Nanobody replacements against the ribonuclease P protein component

The target is the ribonuclease P protein component of Prochlorococcus marinus: MVLPKHMRLKGHRCFDFIYKEGSRFYSSSMVLRVTDANKKPQVKGKQSKTRHSIKCAISISNKVSKKSVTRNKLRRLFHHHLSLRLSNMACDNEIWAFISLKPSCMKNPDSTLLKECDKLLTKAGITK

The starting nanobody, numbered sequentially rather than by an antibody scheme, is: EVQLVESGGGLVQAGGSLRLSCVASGIDFPRAELAWYRQPPGNERDWVATIYKDQPYYADSVKGRFTVSRDNAKNTLYLQMNSLEPEDTATYYCWDENGDIWGQGTLVTVSS

Predicted structure:
Amino acid sequence: MVLPKHMRLKGHRCFDFIYKEGSRFYSSSMVLRVTDANKKPQVKGKQSKTRHSIKCAISISNKVSKKSVTRNKLRRLFHHHLSLRLSNMACDNEIWAFISLKPSCMKNPDSTLLKECDKLLTKAGITK
Amino acid sequence: EVQLVESGGGLVQAGGSLRLSCVASGIDFPRAELAWYRQPPGNERDWVATIYKDQPYYADSVKGRFTVSRDNAKNTLYLQMNSLEPEDTATYYCWDENGDIWGQGTLVTVSS
């Protein structure tokens, strides 16, 4: 399954910005980087609240697995999970969430990886 | 050419201490996101600690016992390991999180 279009991170600058400005949350199998794409909401008076989606992406390098079949399976697994968890969320600001899998993730079954992901989303304040 | 050279491993009794070093070349060391990983015998590599902009992060299993640090003048990453346990026995690797190359690692053996 691929991410819904409204959840997809787009553009070369998104990646650079997340690495530069994002808050980092680490676990044994992955890193979650989170940033508010608007960084500072307008401060003079409250504007009409605009609902924004959460946009996300996942990075799975060759160091996780040299087999593209394995990397694509993990990518589909995480895309499905993130879609279920986040696609219907509305936020005051556009939130960017970027997950990078560590080489250490391969020792863990899929259910453990998804539980780690959920814990990081909670630590980042994205989910309850 | 990127090179990461780990050293400081050895045999130590449980409860002991050891300091590992990793000398890096060919990377932008002050801006790098640097980590220690370990591979227990017969197992996959585990994440141990990461340091980025002098902010350290630790796996739960080592928090409070291990300290990651770096010296930008010497291009050297350190791991101070205290209160060592037999479960800490592994080959330890340093790693640039944006890198492509593992070093040879340094073996740490903790005996009971």

Every structure and binding outcome here is computed, and none is measured.

1. In the starting design, the first parent, the binder's Tyr57 in CDR2 rests on the target's Tyr26, and Trp95 in CDR3 lies against the target's Lys63. What follows from Y57L with W95S? Predicted binding is greatly reduced, and the mutant has no reliable pose. Two broad aromatic surfaces are lost at once, which may leave too little packing, though neither replacement can be blamed separately.

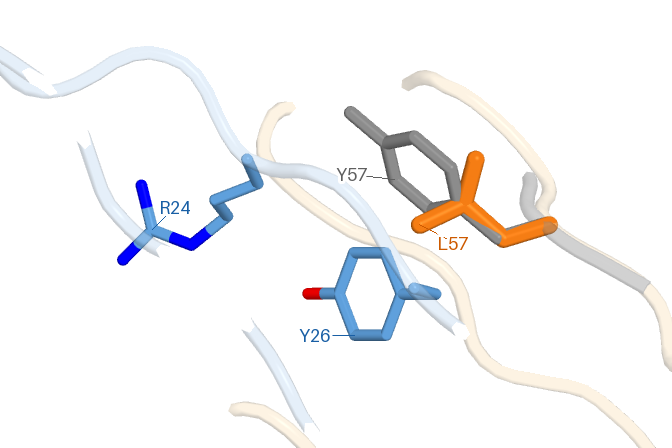
Y57L near the target's Arg24 and Tyr26, overlaid on the parent's pose, with the old side chain gray, the new one orange and target residues blue. Here and below, any dashes link polar atoms that lie close in one sampled model; some don't hold up in repeat predictions, and the text doesn't count them.

2. The binder's Tyr52 in CDR2 packs against the target's Arg24, while Asn98 in CDR3 only grazes the target's Tyr19. How does Y52R with N98K fare? Predicted affinity decreases sharply, leaving no trustworthy complex. An arginine at 52 could be repelled by Arg24, but the lysine's share in the loss is unknown.

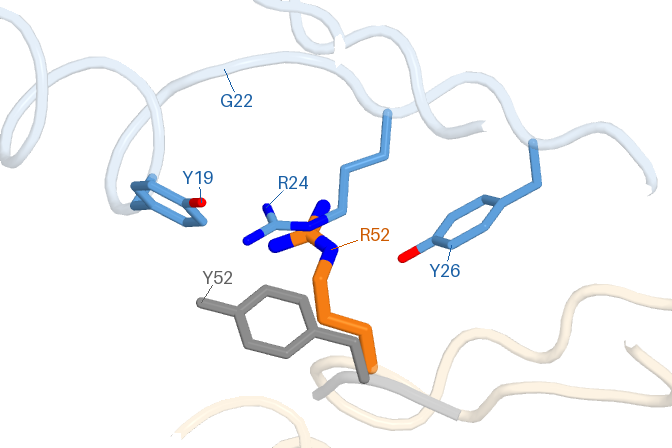
Y52R overlaid on the parent's pose, with the target's Tyr19, Gly22, Arg24 and Tyr26.

3. Glu33 in the binder's CDR1 forms salt bridges with the target's Arg24 and Arg33 and a hydrogen bond with its Tyr26, the ring that Tyr57 also touches. What do E33W and Y57I do together? Computed binding goes far down, and the nanobody cannot be placed with confidence. Tryptophan is bulky and cannot balance the arginines' charge, a plausible cause, although Y57I may contribute.

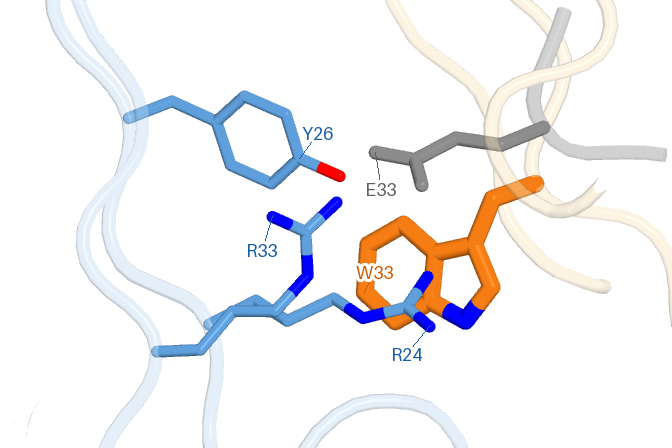
E33W with the target's Arg24, Tyr26 and Arg33.

4. The binder's Thr50 and Tyr57, both in CDR2, lean on the target's Tyr26. What happens with T50I and Y57A? Predicted binding is essentially unchanged, and the parent stays. Ile50 and Ala57 both still touch Tyr26. The ring at 57 therefore seems dispensable, at least when isoleucine supplies more nonpolar surface at 50.

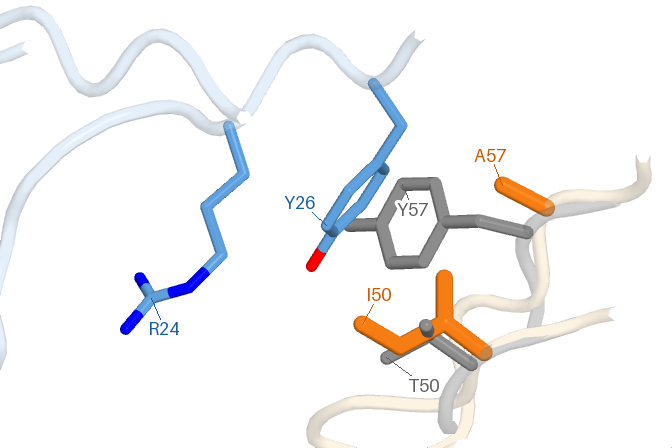
T50I and Y57A with the target's Arg24 and Tyr26.

5. The binder's Glu33 pairs with two target arginines, and its Tyr57 contacts the target's Tyr26. What is the effect of E33Y with Y57R? The pair is predicted to diminish binding severely, and no dependable pose emerges. Removing a negative charge while adding a positive one probably suits this arginine-bearing strand surface poorly.

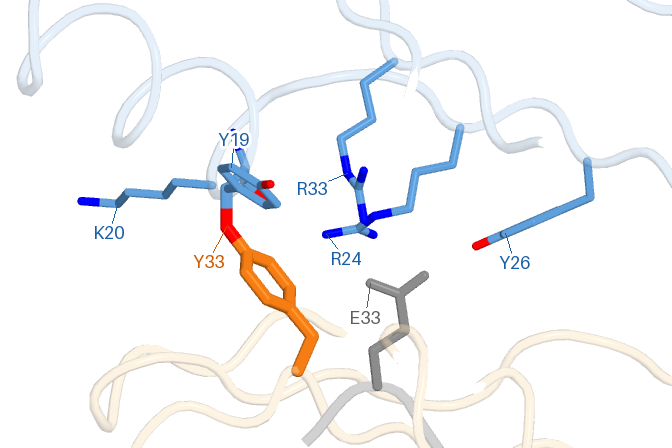
E33Y with the target's Tyr19, Lys20, Arg24, Tyr26 and Arg33.

6. What if the only replacement is E33S, at the binder's glutamate that links the target's Arg24, Arg33 and Tyr26? Predicted binding is again much reduced, with no convincing placement. This time the loss belongs to position 33 alone. Serine is too small to crowd the site, so the likely cause is the missing carboxylate, which would also account for the tryptophan and tyrosine mutants.

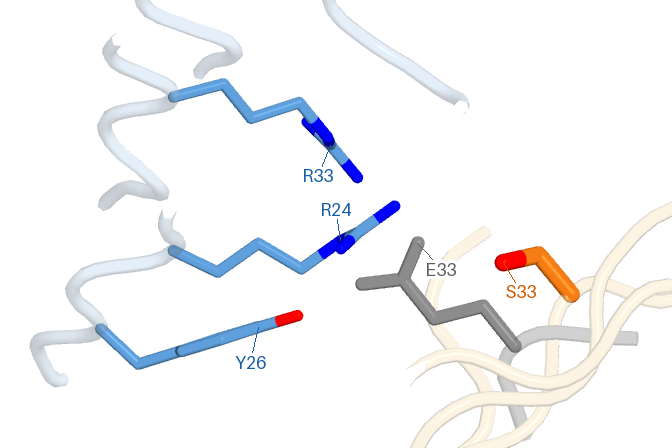
E33S with the target's Arg24, Tyr26 and Arg33.

7. The binder's Asn98 makes only marginal contact with Tyr19, on a target helix. How does N98R compare with the parent? Predicted affinity increases, and this mutant becomes the parent. Arg98 now packs against Tyr19. Its greater length and flat guanidinium group probably let it lie along a ring that asparagine could hardly reach.

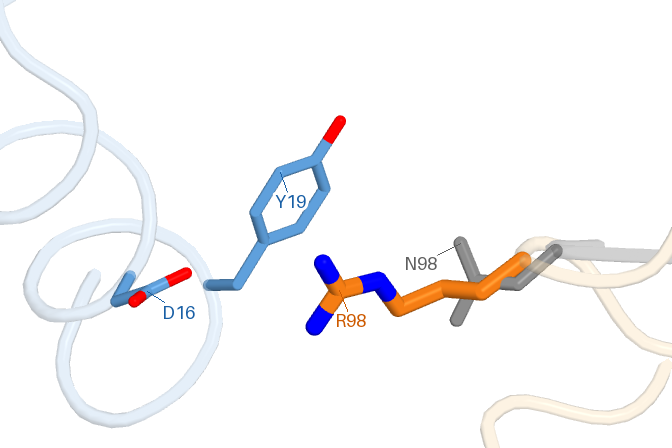
N98R with the target's Asp16 and Tyr19.

8. In this parent, the binder's Thr50 touches the target's Tyr26, and Tyr52 packs against Arg24 while hydrogen bonding to the backbone of the target's Lys20. What comes of T50N with Y52W? Predicted binding is improved, and both replacements are carried forward. Asn50 keeps the Tyr26 contact and adds a hydrogen bond to the target's Lys102. Trp52 loses the backbone bond but stays on Arg24, where its larger ring may stack well with the cation. Elsewhere, the binder's Trp95 gains contact with the target's Pro103, and its Glu97 forms a salt bridge with Lys102. The benefit may thus be spread across the interface, and it cannot be assigned to either replacement.

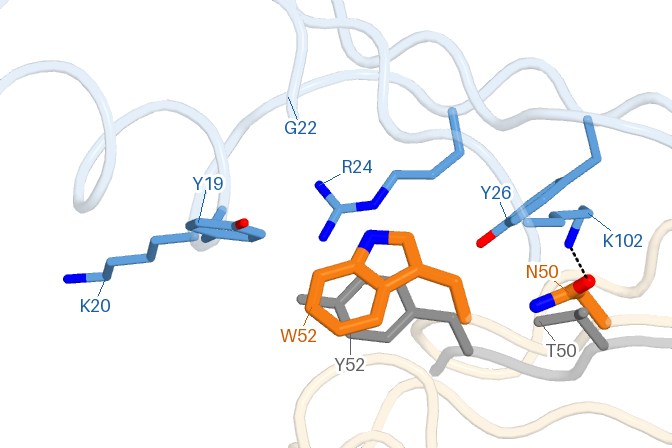
T50N and Y52W with the target's Tyr19, Lys20, Gly22, Arg24, Tyr26 and Lys102.

9. Glu97 in the binder's CDR3 now pairs with the target's Lys102. What does shortening it through E97D do? Computed binding stays about level, so the parent is retained. Asp97 forms its salt bridge with the target's Arg33 instead, and the binder's Asp100 picks up a hydrogen bond to the target's Ser61. With two positive partners nearby, the acid seems to trade one for the other at little cost.

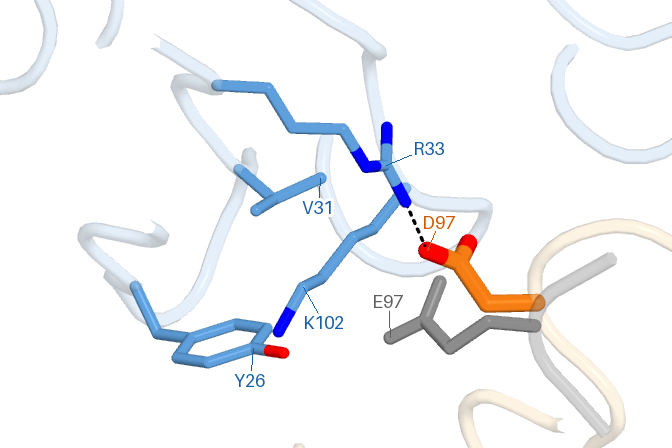
E97D with the target's Tyr26, Val31, Arg33 and Lys102.

10. The binder's Arg31 in CDR1 has no lasting contact with the target, and Asp100 in CDR3 makes a backbone hydrogen bond with the target's Lys63. What is the result of R31S with D100H? Computed binding goes up, making this mutant the new parent. His100 preserves the backbone bond and adds packing against the target's Ser61, while Ser31 still has no steady partner. The new packing may help, but so might removing an arginine near a positively charged target, and the two effects are not separated.

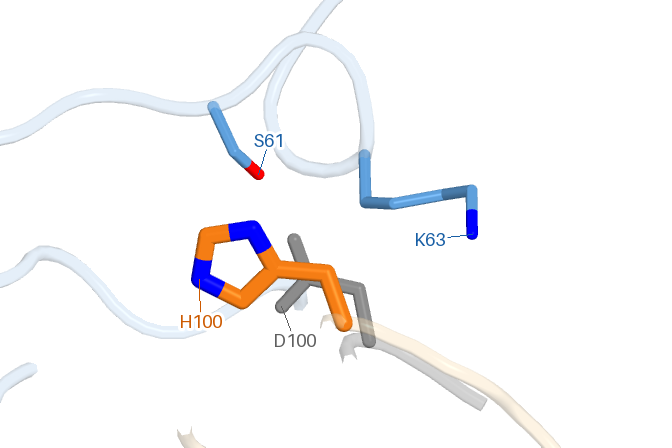
D100H with the target's Ser61 and Lys63.

11. The binder's Trp95 lies against the target's Lys63 and Pro103, and Ile101, also in CDR3, just brushes Lys63. How do W95G and I101V affect the complex? Predicted affinity decreases steeply, and no credible pose remains. Trimming a lightly engaged isoleucine is a modest change, so the likelier cause is the glycine, which removes the whole ring and may loosen the loop.

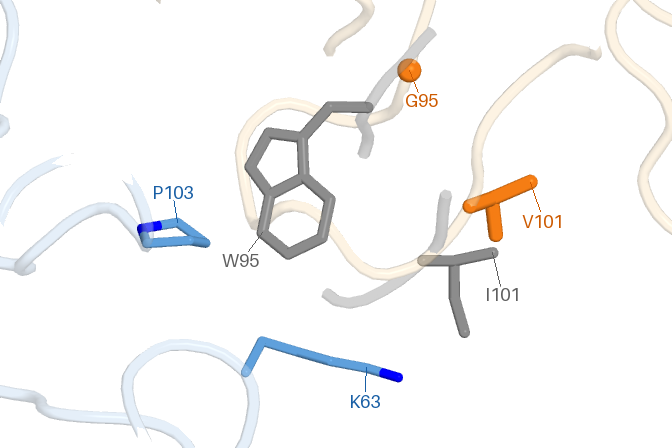
W95G and I101V with the target's Lys63 and Pro103.

12. The binder's Asn50 touches the target's Tyr26 and hydrogen bonds to Lys102. Arg98 lies on the target's Tyr19 and, in this parent, also forms a salt bridge with its Asp16. What about N50E with R98K? Predicted binding is drastically reduced, and the placement becomes uncertain. Charge pairing alone does not explain this, since glutamate could pair with Lys102 and lysine with Asp16. Burying a charge beside Tyr26 may be costly, or lysine may cover Tyr19 less well than arginine.

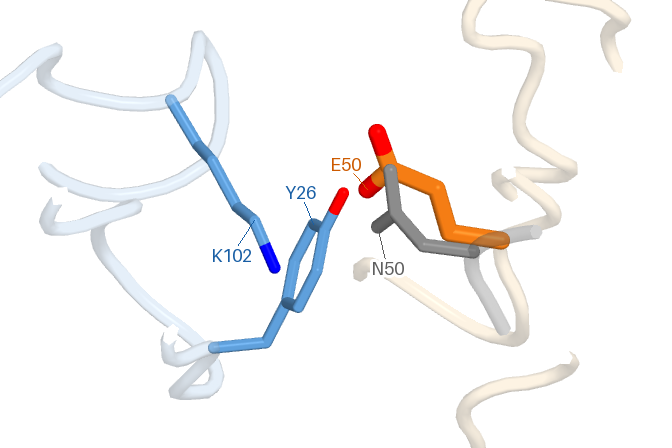
N50E with the target's Tyr26 and Lys102.

13. The binder's Trp52 rests on the target's Arg24, while His100 touches Ser61 and bonds through the backbone to Lys63. Where do W52E and H100Y lead? Computed binding goes down heavily, without a reliable complex. Although glutamate complements Arg24 in charge, it lacks a ring, as did the arginine tried earlier. Position 52 may need an aromatic face, though tyrosine could also be too large at 100.

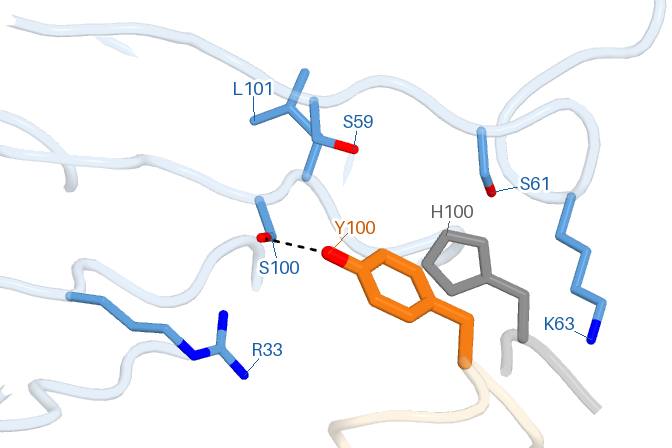
H100Y with the target's Arg33, Ser59, Ser61, Lys63, Ser100 and Leu101.

14. The binder's Glu33 now packs against the target's Arg24 and Tyr26 in addition to its salt bridges and hydrogen bond, and Trp95 covers the target's Lys63 and Pro103. What do E33F and W95D produce? They are predicted to diminish binding greatly, and the model finds no firm pose. Phenylalanine cannot form salt bridges, and aspartate offers little surface to a proline or a lysine's hydrocarbon stem. Either loss might be enough.

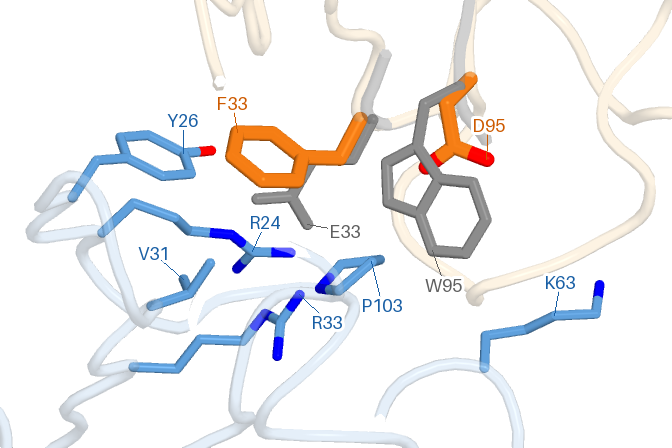
E33F and W95D overlaid on the parent's pose, with the target's Arg24, Tyr26, Val31, Arg33, Lys63 and Pro103.

15. The binder's Tyr57 contacts the target's Tyr26, and Arg98 engages both Asp16 and Tyr19 on the target. How does Y57M with R98Q perform? Predicted affinity decreases, though less drastically than in the preceding mutant. Met57 still touches Tyr26 and Gln98 still touches Tyr19, but the salt bridge to Asp16 is gone. That loss is the likelier explanation, since an earlier mutant tolerated even alanine at 57, albeit alongside T50I.

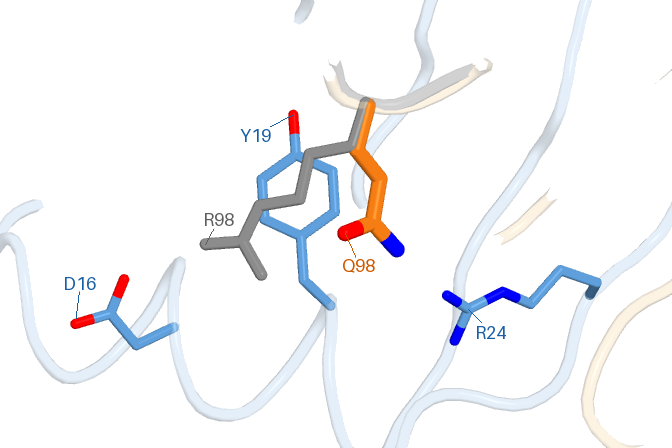
R98Q with the target's Asp16, Tyr19 and Arg24.

16. The binder's Glu33 still joins the target's Arg24, Tyr26 and Arg33, now in a parent with more contacts elsewhere. What does E33Y do by itself? Predicted binding is greatly reduced, with no believable pose. Tyrosine can pack and hydrogen bond, but it carries no negative charge. The gains elsewhere apparently cannot make up for the two salt bridges.

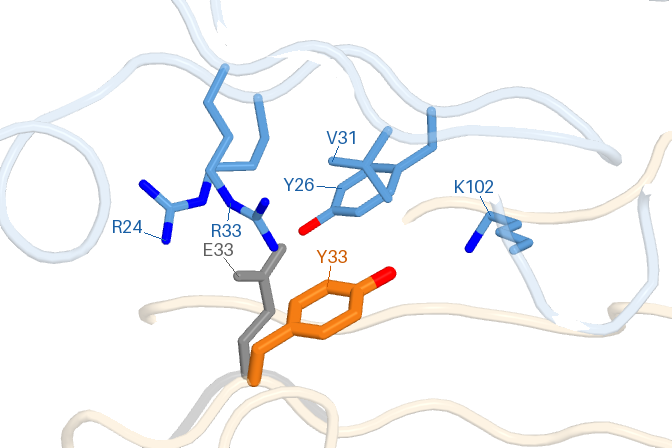
E33Y overlaid on the parent's pose, with the target's Arg24, Tyr26, Val31, Arg33 and Lys102.

17. The binder's Asn50 contacts the target's Tyr26 and Lys102, and Ile101 sits at the fringe of the target's Lys63. What follows from N50R with I101K? Computed binding goes far down, and the pose is again unreliable. Each replacement puts a positive charge near a target lysine, so repulsion is plausible. Since the Glu50 mutant also fares poorly, position 50 may simply prefer a compact, neutral side chain.

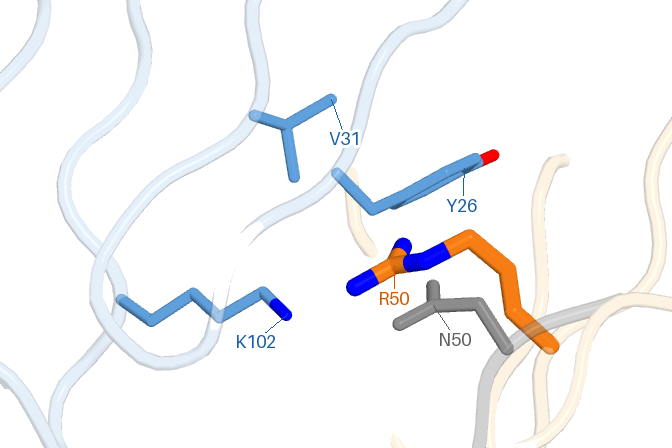
N50R with the target's Tyr26, Val31 and Lys102.

The best design overall is the mutant from trial 10, which carries R31S, T50N, Y52W, N98R and D100H. Its interface is modelled with confidence, and its predicted binding is greatly improved over the start.

Its sequence is: EVQLVESGGGLVQAGGSLRLSCVASGIDFPSAELAWYRQPPGNERDWVANIWKDQPYYADSVKGRFTVSRDNAKNTLYLQMNSLEPEDTATYYCWDERGHIWGQGTLVTVSS

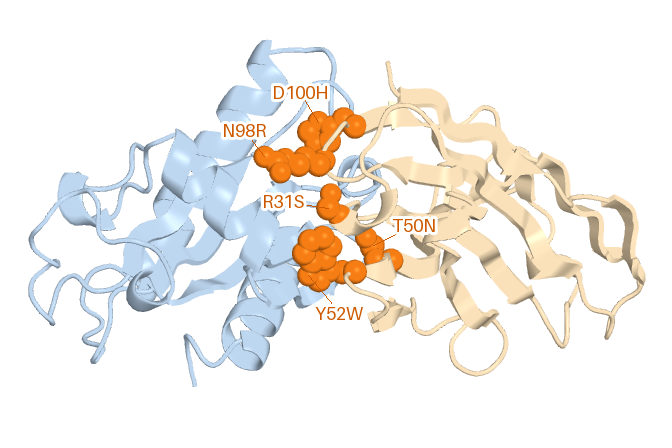
The whole final complex, with the target pale blue, the binder pale orange and the side chains that differ from the start as orange spheres.

For this target, the predictions most clearly favor glutamate at binder position 33, where it meets the target's Arg24, Arg33 and Tyr26. Arginine at 98 is also favored on its own, spanning the target's Tyr19 and Asp16. Evidence from paired replacements supports an aromatic ring at 52 against Arg24, tryptophan at 95 against Lys63 and Pro103, a compact neutral residue such as asparagine at 50 between Tyr26 and Lys102, and histidine at 100 beside Ser61, accompanied by serine at 31. Either acid serves at 97, and position 57 can give up its ring in at least one setting.

The binder's framework completes the modelled interface, although it is never varied. Trp47 lies on the target's Tyr26, Ser27, Ser28 and Lys102, the binder's Tyr37 and Trp102 meet the target's Pro103, and Asp46 pairs with the target's Lys107.

The predictions argue against removing the charge at 33, stripping the rings from 52 or 95, placing either charge at 50, or adding positive residues beside the target's arginines and lysines. On this largely basic surface, they favor acids and aromatic faces, with a positive side chain where the target offers an acid and a ring to receive it.